Refining a nanobody against a Geodermatophilus DUF6318 protein

The starting design is a nanobody of 126 residues that sits against a largely helical face of its target, a DUF6318 domain-containing protein from Geodermatophilus. All structures and outcomes here are predictions from a structural model, plausible but untested by experiment.

Target sequence: MGRAARTAAALVVATAALAGCSEAEPASETLPSTSAQAAPTTEALPPLGPADFPMPPEARQKTPAGAVEFTRYYMALGNHIATGPLDPEPLLELSNGCNTCQMVVDSYAADRTAGYMYGPSTYTFAESGPAMIEGDTAAVGFIYAESALTVYRPNGEVVQERSAAATGTLQSGAQLTWDAERVTWLVQILTVG

Starting nanobody: QVQLVESGGGLVQPGGSLRLSCAASGSIFRLSLMGWYRQAPGKQRELVAHISASGSTNYADSVKGRFTISRDNAKNTVYLQMNSLKPEDTAVYYCNELRLKGGSLGRINNLEVISWGQGTQVTVSS

Here is the predicted structure of the unmutated complex.
């Protein structure tokens, strides 16, 4: 009674196992150890922004929505840097000839060198209508606000002359240029209030 | 205390040029953002130009294209090259140390003057 039916079922199971493991499981894994040597040959974009605050893929699109999301990310990155180690390099790397951006970068760097630290701060960002794209440039309007900023010495003393009240709502704008090599926008002009 | 010493002012005819210099003493932080203000007789002081530690510049609309701010970090010196001078440029010119009040993106236009020089007179007249 142990006849041909049991052996036929075993072969079908083996065939199903091969088909099941070919496409869905290993190709969908995100673990770098599976194909570390092959990963550099994929079309995945190199990450942008700090490792602890990476630029989202939505910000890396040459579209009106992408321009808005890049600008949102840029302003958020400024807050991230301010509430962390005051390492302003990412703000400069994501700009091109932006004088006001450079001025903020220099100010963060100076406060870092002085050993100053920033207290917790919050911000709001609201786009003001659709972004305008013309060729490789974009114009983004937005409303921006920051909470009060308290600056501390390493010993915890408040540095009153570096501290500031909340900004209130600020009518703001950015002019962006597209960098096709890095696949990102760059800030060229930034106006905040 | 930081000292700022201006030089290079004087009397010049309309269309002429002057080069102002500002020697600064103090830490490198005090040279990170430098500027020039001017005050004409009977008027409020106004910003003319500023320059960041990395050399990024900004100008008042009234002087754009005619004035150039520059810096020499090795000499702790800031310059204002003034070309195509007009009688309206007659003022006392002050070198300044500036900073952002709270150095955040929300405050990029929120400059404050930390230090003032004694000023140098510029007179543009025929």
């Amino acid at each position: 009674m142990g006849r041909a039916a049991r052996t036929a079922a075993a072969l079908v199971v083996a065939t199903a196992a091969l088909a099941g493991c070919s496409e869905a499981e290993p190709a969908s894994e995100t673990l770098p150890s599976t194909s570390a040597q092959a990963a550099p040959t994929t079309e995945a974009l190199p990450p942008l922004g700090p490792a602890d605050f990476p630029m989202p893929p939505e910000a890396r699109q040459k579209t009106p929505a992408g321009a808005v999301e890049f600008t949102r990310y840029y302003m958020a990155l400024g807050n991230h840097i301010a509430t962390g180690p005051l390492d302003p390099e990412p703000l400069l790397e994501l700009s091109n000839g932006c004088n006001t951006c450079q001025m903020v970068v220099d100010s963060y760097a100076a406060d870092r060198t002085a050993g100053y630290m920033y207290g917790p701060s919050t911000y709001t960002f609201a786009e003001s209508g659709p972004a305008m794209i013309e060729g490789d440039t974009a114009a983004v309007g937005f409303i921006y606000a920051e909470s009060a900023l308290t600056v501390y010495r390493p010993n915890g003393e408040v540095v009153q002359e570096r501290s500031a009240a909340a900004t209130g709502t600020l009518q703001s704008g950015a002019q962006l240029t597209w960098d096709a090599e890095r696949v990102t926008w760059l800030v060229q002009i930034l106006t905040v209030g | 205390q930081v000292q700022l010493v201006e030089s290079g002012g004087g009397l010049v005819q309309p269309g002429g040029s002057l080069r102002l210099s500002c020697a600064a003493s103090g830490s490198i932080f005090r040279l990170s953002l430098m500027g020039w203000y001017r005050q004409a007789p009977g008027k409020q002081r106004e910003l003319v130009a500023h320059i960041s530690a990395s050399g990024s510049t900004n100008y008042a609309d009234s002087v754009k294209g005619r004035f150039t701010i520059s810096r020499d970090n090795a000499k702790n010196t800031v310059y204002l090259q003034m070309n195509s001078l007009k009688p309206e440029d007659t003022a006392v010119y002050y070198c300044n140390e500036l900073r952002l009040k709270g150095g955040s993106l929300g405050r990029i236009n929120n400059l404050e003057v930390i230090s003032w020089g004694q000023g140098t007179q510029v007179t543009v007249s025929s």

Residues are numbered sequentially along each chain, not by an antibody scheme. The binder's CDR1 and CDR2 lie along the target helix carrying Asn99, Gln102, Met103 and Asp106. The long CDR3 reaches farther, placing the binder's Leu100, Leu105 and Ile108 around the target's Val104, while the binder's Arg107 forms a salt bridge with the target's Glu146. Each variant is made from the incumbent, the best design up to that point, and compared with it.

1. What happens with Ile108Leu, in CDR3? Result: The substitution is predicted to be tolerated, and the starting design remains the incumbent. Both side chains rest against the target's Thr100, Val104, Leu190 and Val192. This mostly nonpolar patch appears indifferent to where an aliphatic side chain of this size branches.

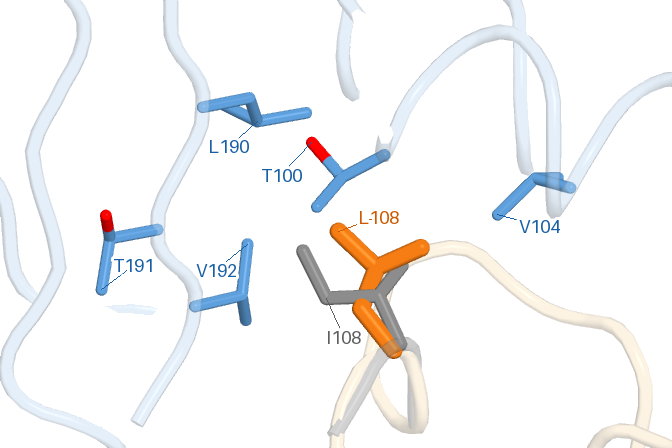
Ile108Leu beside the target's Thr100, Val104, Leu190 and Val192, with the old side chain in gray, the new one in orange and target residues in blue. Here and below, any dashes link polar atoms that lie close in one sampled model; the discussion ignores those that don't recur across predictions.

2. How does Leu100Gln, also in CDR3, fare? Result: It is predicted to be tolerated, without displacing the incumbent. Glutamine gives up leucine's contacts with the target's Met103 and Val104, but still touches Ser107 and keeps the backbone hydrogen bond to Arg162. The lost hydrophobic contacts seem to matter little, or to be offset in some way the contacts do not show.

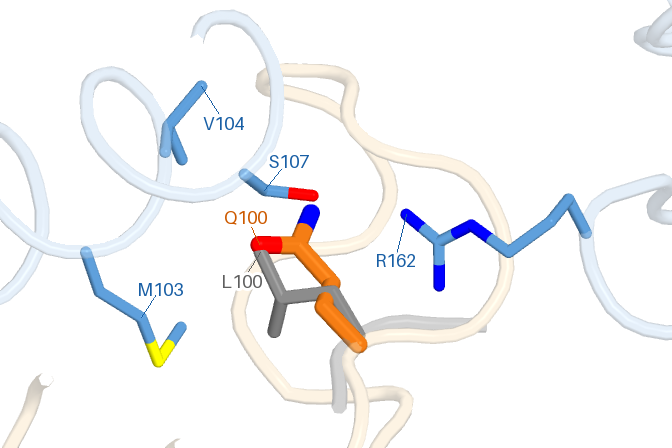
Leu100Gln with the target's Met103, Val104, Ser107 and Arg162.

3. What does Ser54Arg do in CDR2? Result: This variant is predicted to be advantageous and becomes the incumbent. Serine hydrogen-bonds to the target's Gln102 and Asp106. Arginine instead forms a salt bridge with Asp106 and lies against Gln102 and Leu92. A long, positively charged side chain plausibly suits this spot because it can pair with the acid while covering neighboring surface.

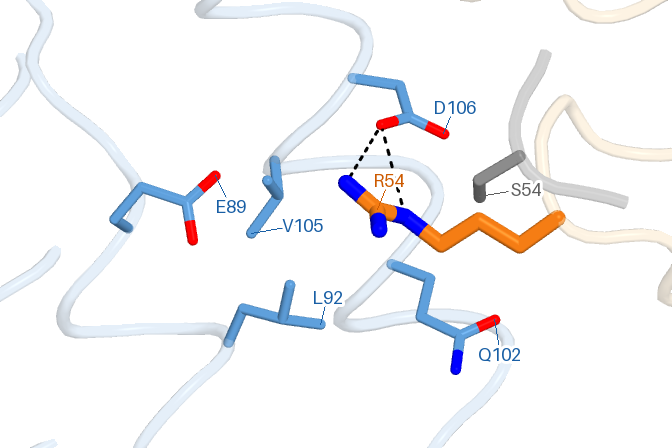
Ser54Arg with the target's Glu89, Leu92, Gln102 and Asp106.

4. And Gly103Ile, in the middle of CDR3? Result: The substitution is predicted to be strongly advantageous and is carried forward with Arg54. Glycine offers only a backbone hydrogen bond to the target's Tyr108. Isoleucine keeps that bond and nestles among Ser107, Tyr108, Asp111 and Tyr118. The binder's Leu100 loses its hold on the target's Ser107 and Arg162, while CDR2 gains contacts with the helix. Filling the space beside the tyrosine rings with a nonpolar group is the likeliest source of the gain.

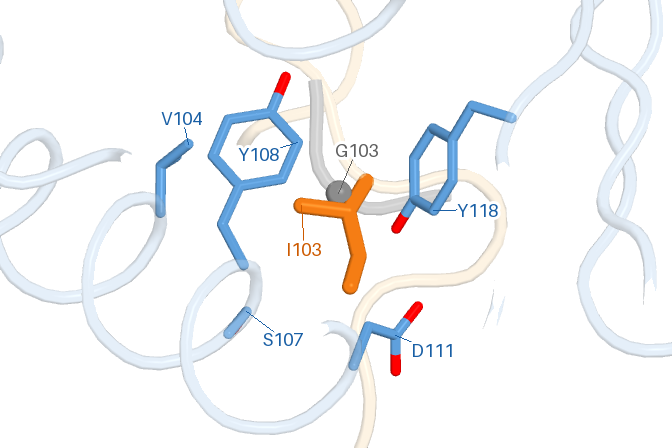
Gly103Ile with the target's Ser107, Tyr108, Asp111 and Tyr118.

5. What follows from Ser56Ala, in CDR2? Result: The change is predicted to be advantageous, so Ala56 joins Arg54 and Ile103 in the incumbent. Serine hydrogen-bonds to both the side chain and the backbone of the target's Asn99. Alanine cannot do this, but stays in contact with Asn99 and Gln102. The contacts alone do not explain the improvement; perhaps the hydroxyl's bonds fail to repay the cost of removing it from water.

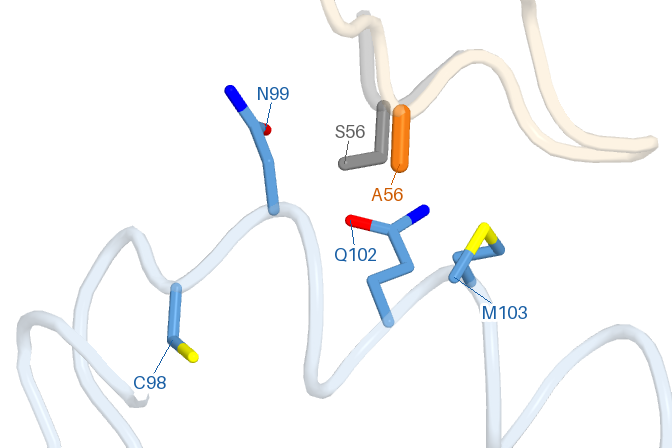
Ser56Ala with the target's Asn99, Gln102 and Met103.

6. How does the design respond to Ser52Lys, in the same loop? Result: Lysine here is predicted to be strongly damaging and is not kept. Serine touches the target's Met103 and hydrogen-bonds to Asp106. Lysine forms no salt bridge with that acid, lying instead against Asn99 and Met103. The binder's Arg54 also loses its backbone bonds to Gln102 and Asp106, suggesting that the long side chain pushes CDR2 out of position.

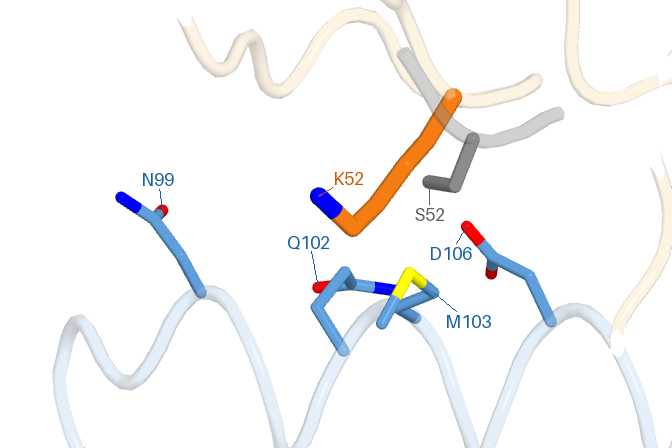
Ser52Lys with the target's Asn99, Met103 and Asp106.

7. What about Leu33Ser, in CDR1? Result: The variant is predicted to be strongly damaging, and the incumbent stands. Leucine leans on the target's Met103, which serine only grazes. The binder's His50 comes into contact with that methionine, but Ser52 leaves it, and both Arg54 and Ala56 lose contacts along the helix. Leucine's nonpolar bulk probably covers Met103 and helps to seat the neighboring loop.

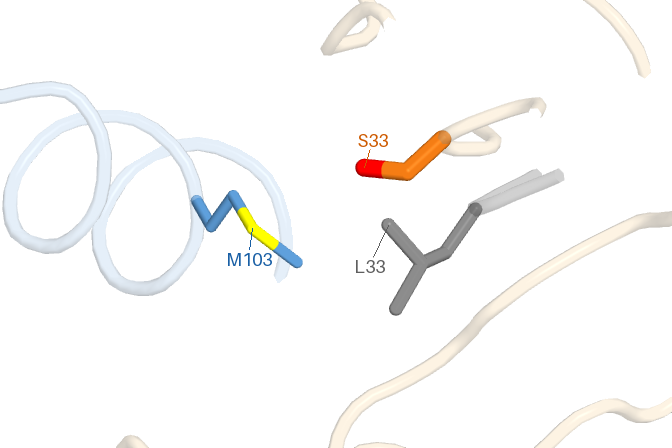
Leu33Ser with the target's Met103.

8. Does Leu31Tyr, also in CDR1, make a difference? Result: It is predicted to be tolerated, with no clear gain or loss, so leucine stays. Either residue touches the target's Thr113, and tyrosine's ring and hydroxyl find no new partner. This looks like a peripheral position with room to spare.

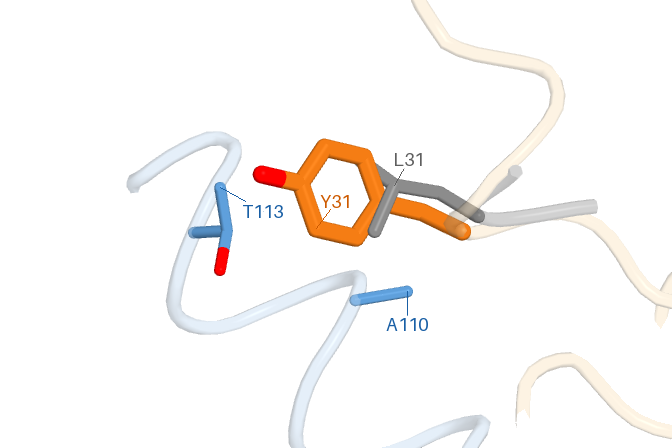
Leu31Tyr with the target's Ala110 and Thr113.

9. What is the effect of Arg54Asn, in CDR2? Result: This substitution is predicted to be damaging, and arginine is retained. In the present incumbent, Arg54 forms salt bridges with the target's Glu89 as well as Asp106. Asparagine still hydrogen-bonds to Asp106, but loses the salt bridges and the backbone bond to Gln102. Since serine also trails arginine, charge and reach appear to give more here than neutral hydrogen bonding.

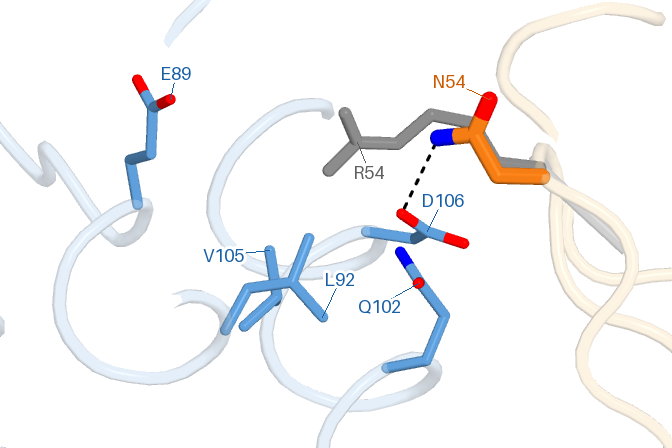
Arg54Asn with the target's Glu89, Gln102 and Asp106.

10. Where does Ala56Thr, in CDR2, lead? Result: Threonine is predicted to be strongly damaging, so alanine remains. It gains a hydrogen bond to the target's Asp106 and still touches Gln102, but loses contact with Asn99. Meanwhile the binder's Leu33 and Ser52 come away from Met103, and Arg54 loses its backbone bond to Gln102. With alanine ahead of serine and far ahead of threonine, the site seems to want a small group without a hydroxyl or a branch.

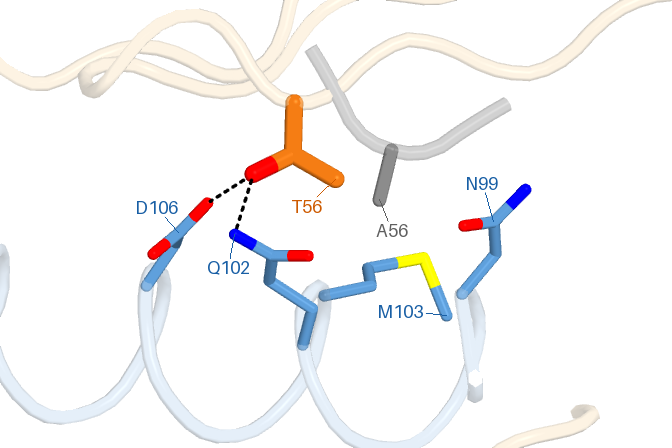
Ala56Thr with the target's Asn99, Gln102, Met103 and Asp106.

11. What happens when Ile103Gly restores the original CDR3 residue? Result: The reversal is predicted to be strongly damaging and is discarded. Glycine makes only glancing contact with the target's Ser107, Tyr108 and Tyr118, and the backbone bond to Tyr108 disappears. The binder's Leu100 regains its earlier contacts with Ser107 and Arg162, evidently without making up the loss. The side chain at 103 thus appears just as valuable with Ala56 present.

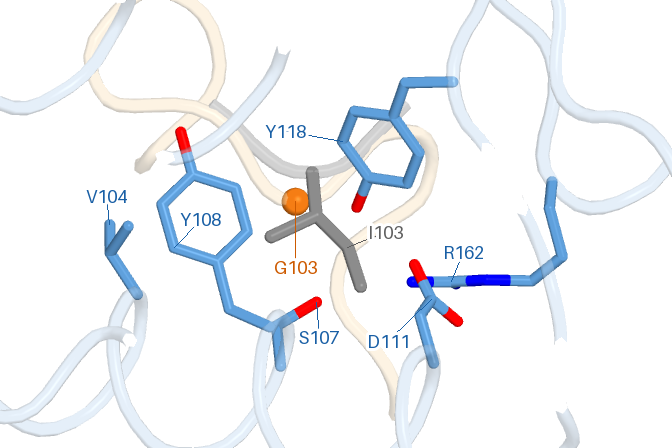
Ile103Gly with the target's Ser107, Tyr108, Asp111 and Tyr118.

12. How does Arg107Pro, in CDR3, turn out? Result: It is predicted to be strongly damaging, leaving the incumbent in place. Arginine pairs with the target's Glu146, hydrogen-bonds to the backbone of Ser147 and Ala165, and lies along Ala164 and Thr167. Proline loses all of this and touches Leu170 instead, while the binder's Ile103 slips away from Ser107 and Asp111. The missing polar network and proline's restricted backbone may both contribute, and this variant cannot separate them.

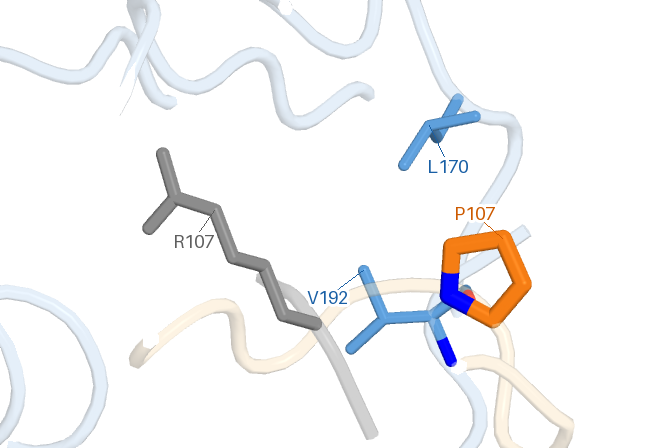
Arg107Pro with the target's Leu170 and Val192, the old binder laid onto the new pose.

13. What comes of Ile103Val, in CDR3? Result: Valine is predicted to be tolerated, though isoleucine stays in the incumbent. The shorter side chain still meets the target's Ser107, Tyr108 and Tyr118, while the Asp111 contact and the backbone bond to Tyr108 drop out. Set beside glycine, this suggests that a branched nonpolar group against the tyrosines is what matters most.

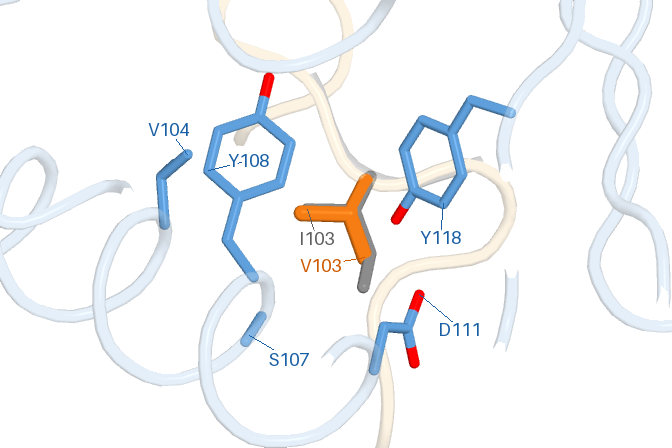
Ile103Val with the target's Ser107, Tyr108, Asp111 and Tyr118.

14. And Ile108Phe, farther along CDR3? Result: The substitution is predicted to be strongly damaging and is not adopted. Phenylalanine keeps the target's Thr100 and Val192 and reaches Met103 and Thr191, but no longer meets Val104. Leucine was accommodated here in the starting design, so the likely trouble is size and shape: a rigid ring may not settle where the aliphatic side chains do.

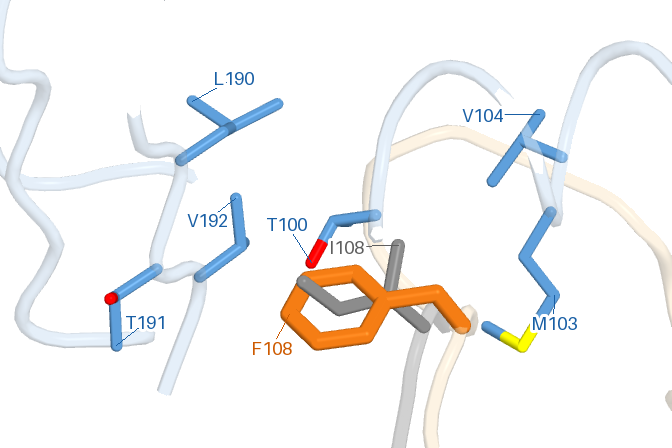
Ile108Phe with the target's Thr100, Met103, Val104, Thr191 and Val192.

15. What does Gly102His do in CDR3? Result: This variant is predicted to be damaging, and glycine is kept. Glycine makes a hydrogen bond from its own backbone to that of the target's Arg162. Histidine bonds to the Arg162 backbone too, and touches Arg162 and Ala164, but the direct pairing of backbones is lost. That close approach, or a loop conformation easiest for glycine, may be worth more than the added surface.

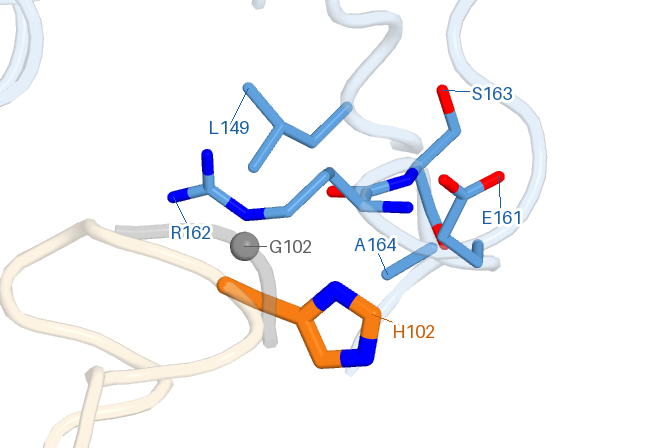
Gly102His with the target's Glu161, Arg162, Ser163 and Ala164.

16. How does Gly106Met, in the same loop, compare? Result: Methionine is predicted to be strongly damaging, and the incumbent is unchanged. It preserves glycine's backbone bond to the target's Glu146 and adds contacts with Tyr74, Met75, Gly78, Leu91 and Tyr144. However, the binder's Leu105 loses Tyr74, Gly102 loses its backbone pairing with Arg162, and Ile103 loses Asp111. Methionine seems to compete for space that Leu105 already fills, distorting the loop.

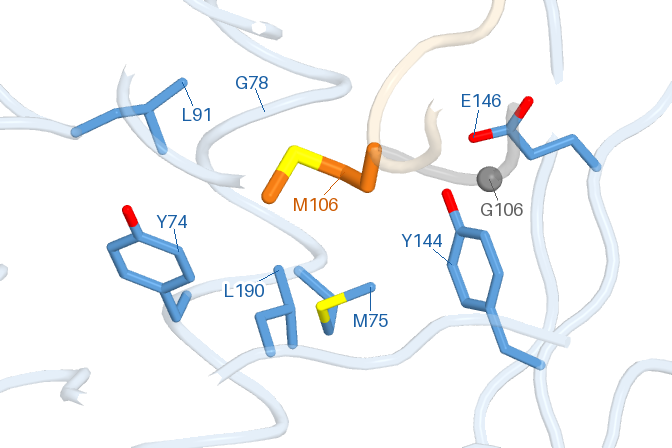
Gly106Met with the target's Tyr74, Met75, Gly78, Leu91, Tyr144 and Glu146.

The best design overall is Ser54Arg+Ser56Ala+Gly103Ile, which is predicted to be strongly advantageous relative to the start and has a confidently modelled interface.

Final nanobody: QVQLVESGGGLVQPGGSLRLSCAASGSIFRLSLMGWYRQAPGKQRELVAHISARGATNYADSVKGRFTISRDNAKNTVYLQMNSLKPEDTAVYYCNELRLKGISLGRINNLEVISWGQGTQVTVSS

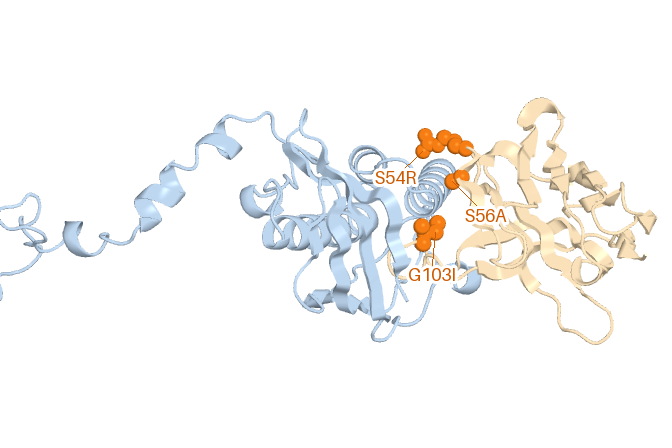
The whole final complex, with the target in pale blue, the binder in pale orange and the side chains that differ from the start as orange spheres.

What, then, does this target want from a binder? In CDR3, the predictions favor isoleucine or valine at 103, against the target's Tyr108 and Tyr118, and isoleucine or leucine at 108, against Val104 and Val192. They favor keeping Arg107 paired with the target's Glu146, and glycine at binder positions 102 and 106, where the backbone makes the bonds. The binder's Leu105 also sits in the interface, though it was never varied.

Along the target helix, the predictions favor the binder's Leu33 over Met103, a small Ser52 bonded to Asp106, Arg54 reaching Glu89 and Asp106, and a compact Ala56 beside Asn99. Binder positions 31 and 100 appear more permissive.

They disfavor stripping the nonpolar side chains from binder positions 33 and 103, a short neutral residue at 54, proline at 107, and extra bulk at 52, 56, 102, 106 or 108. In these models, a new contact tends to help when it fills vacant space, and to hurt when it unseats the residues around it.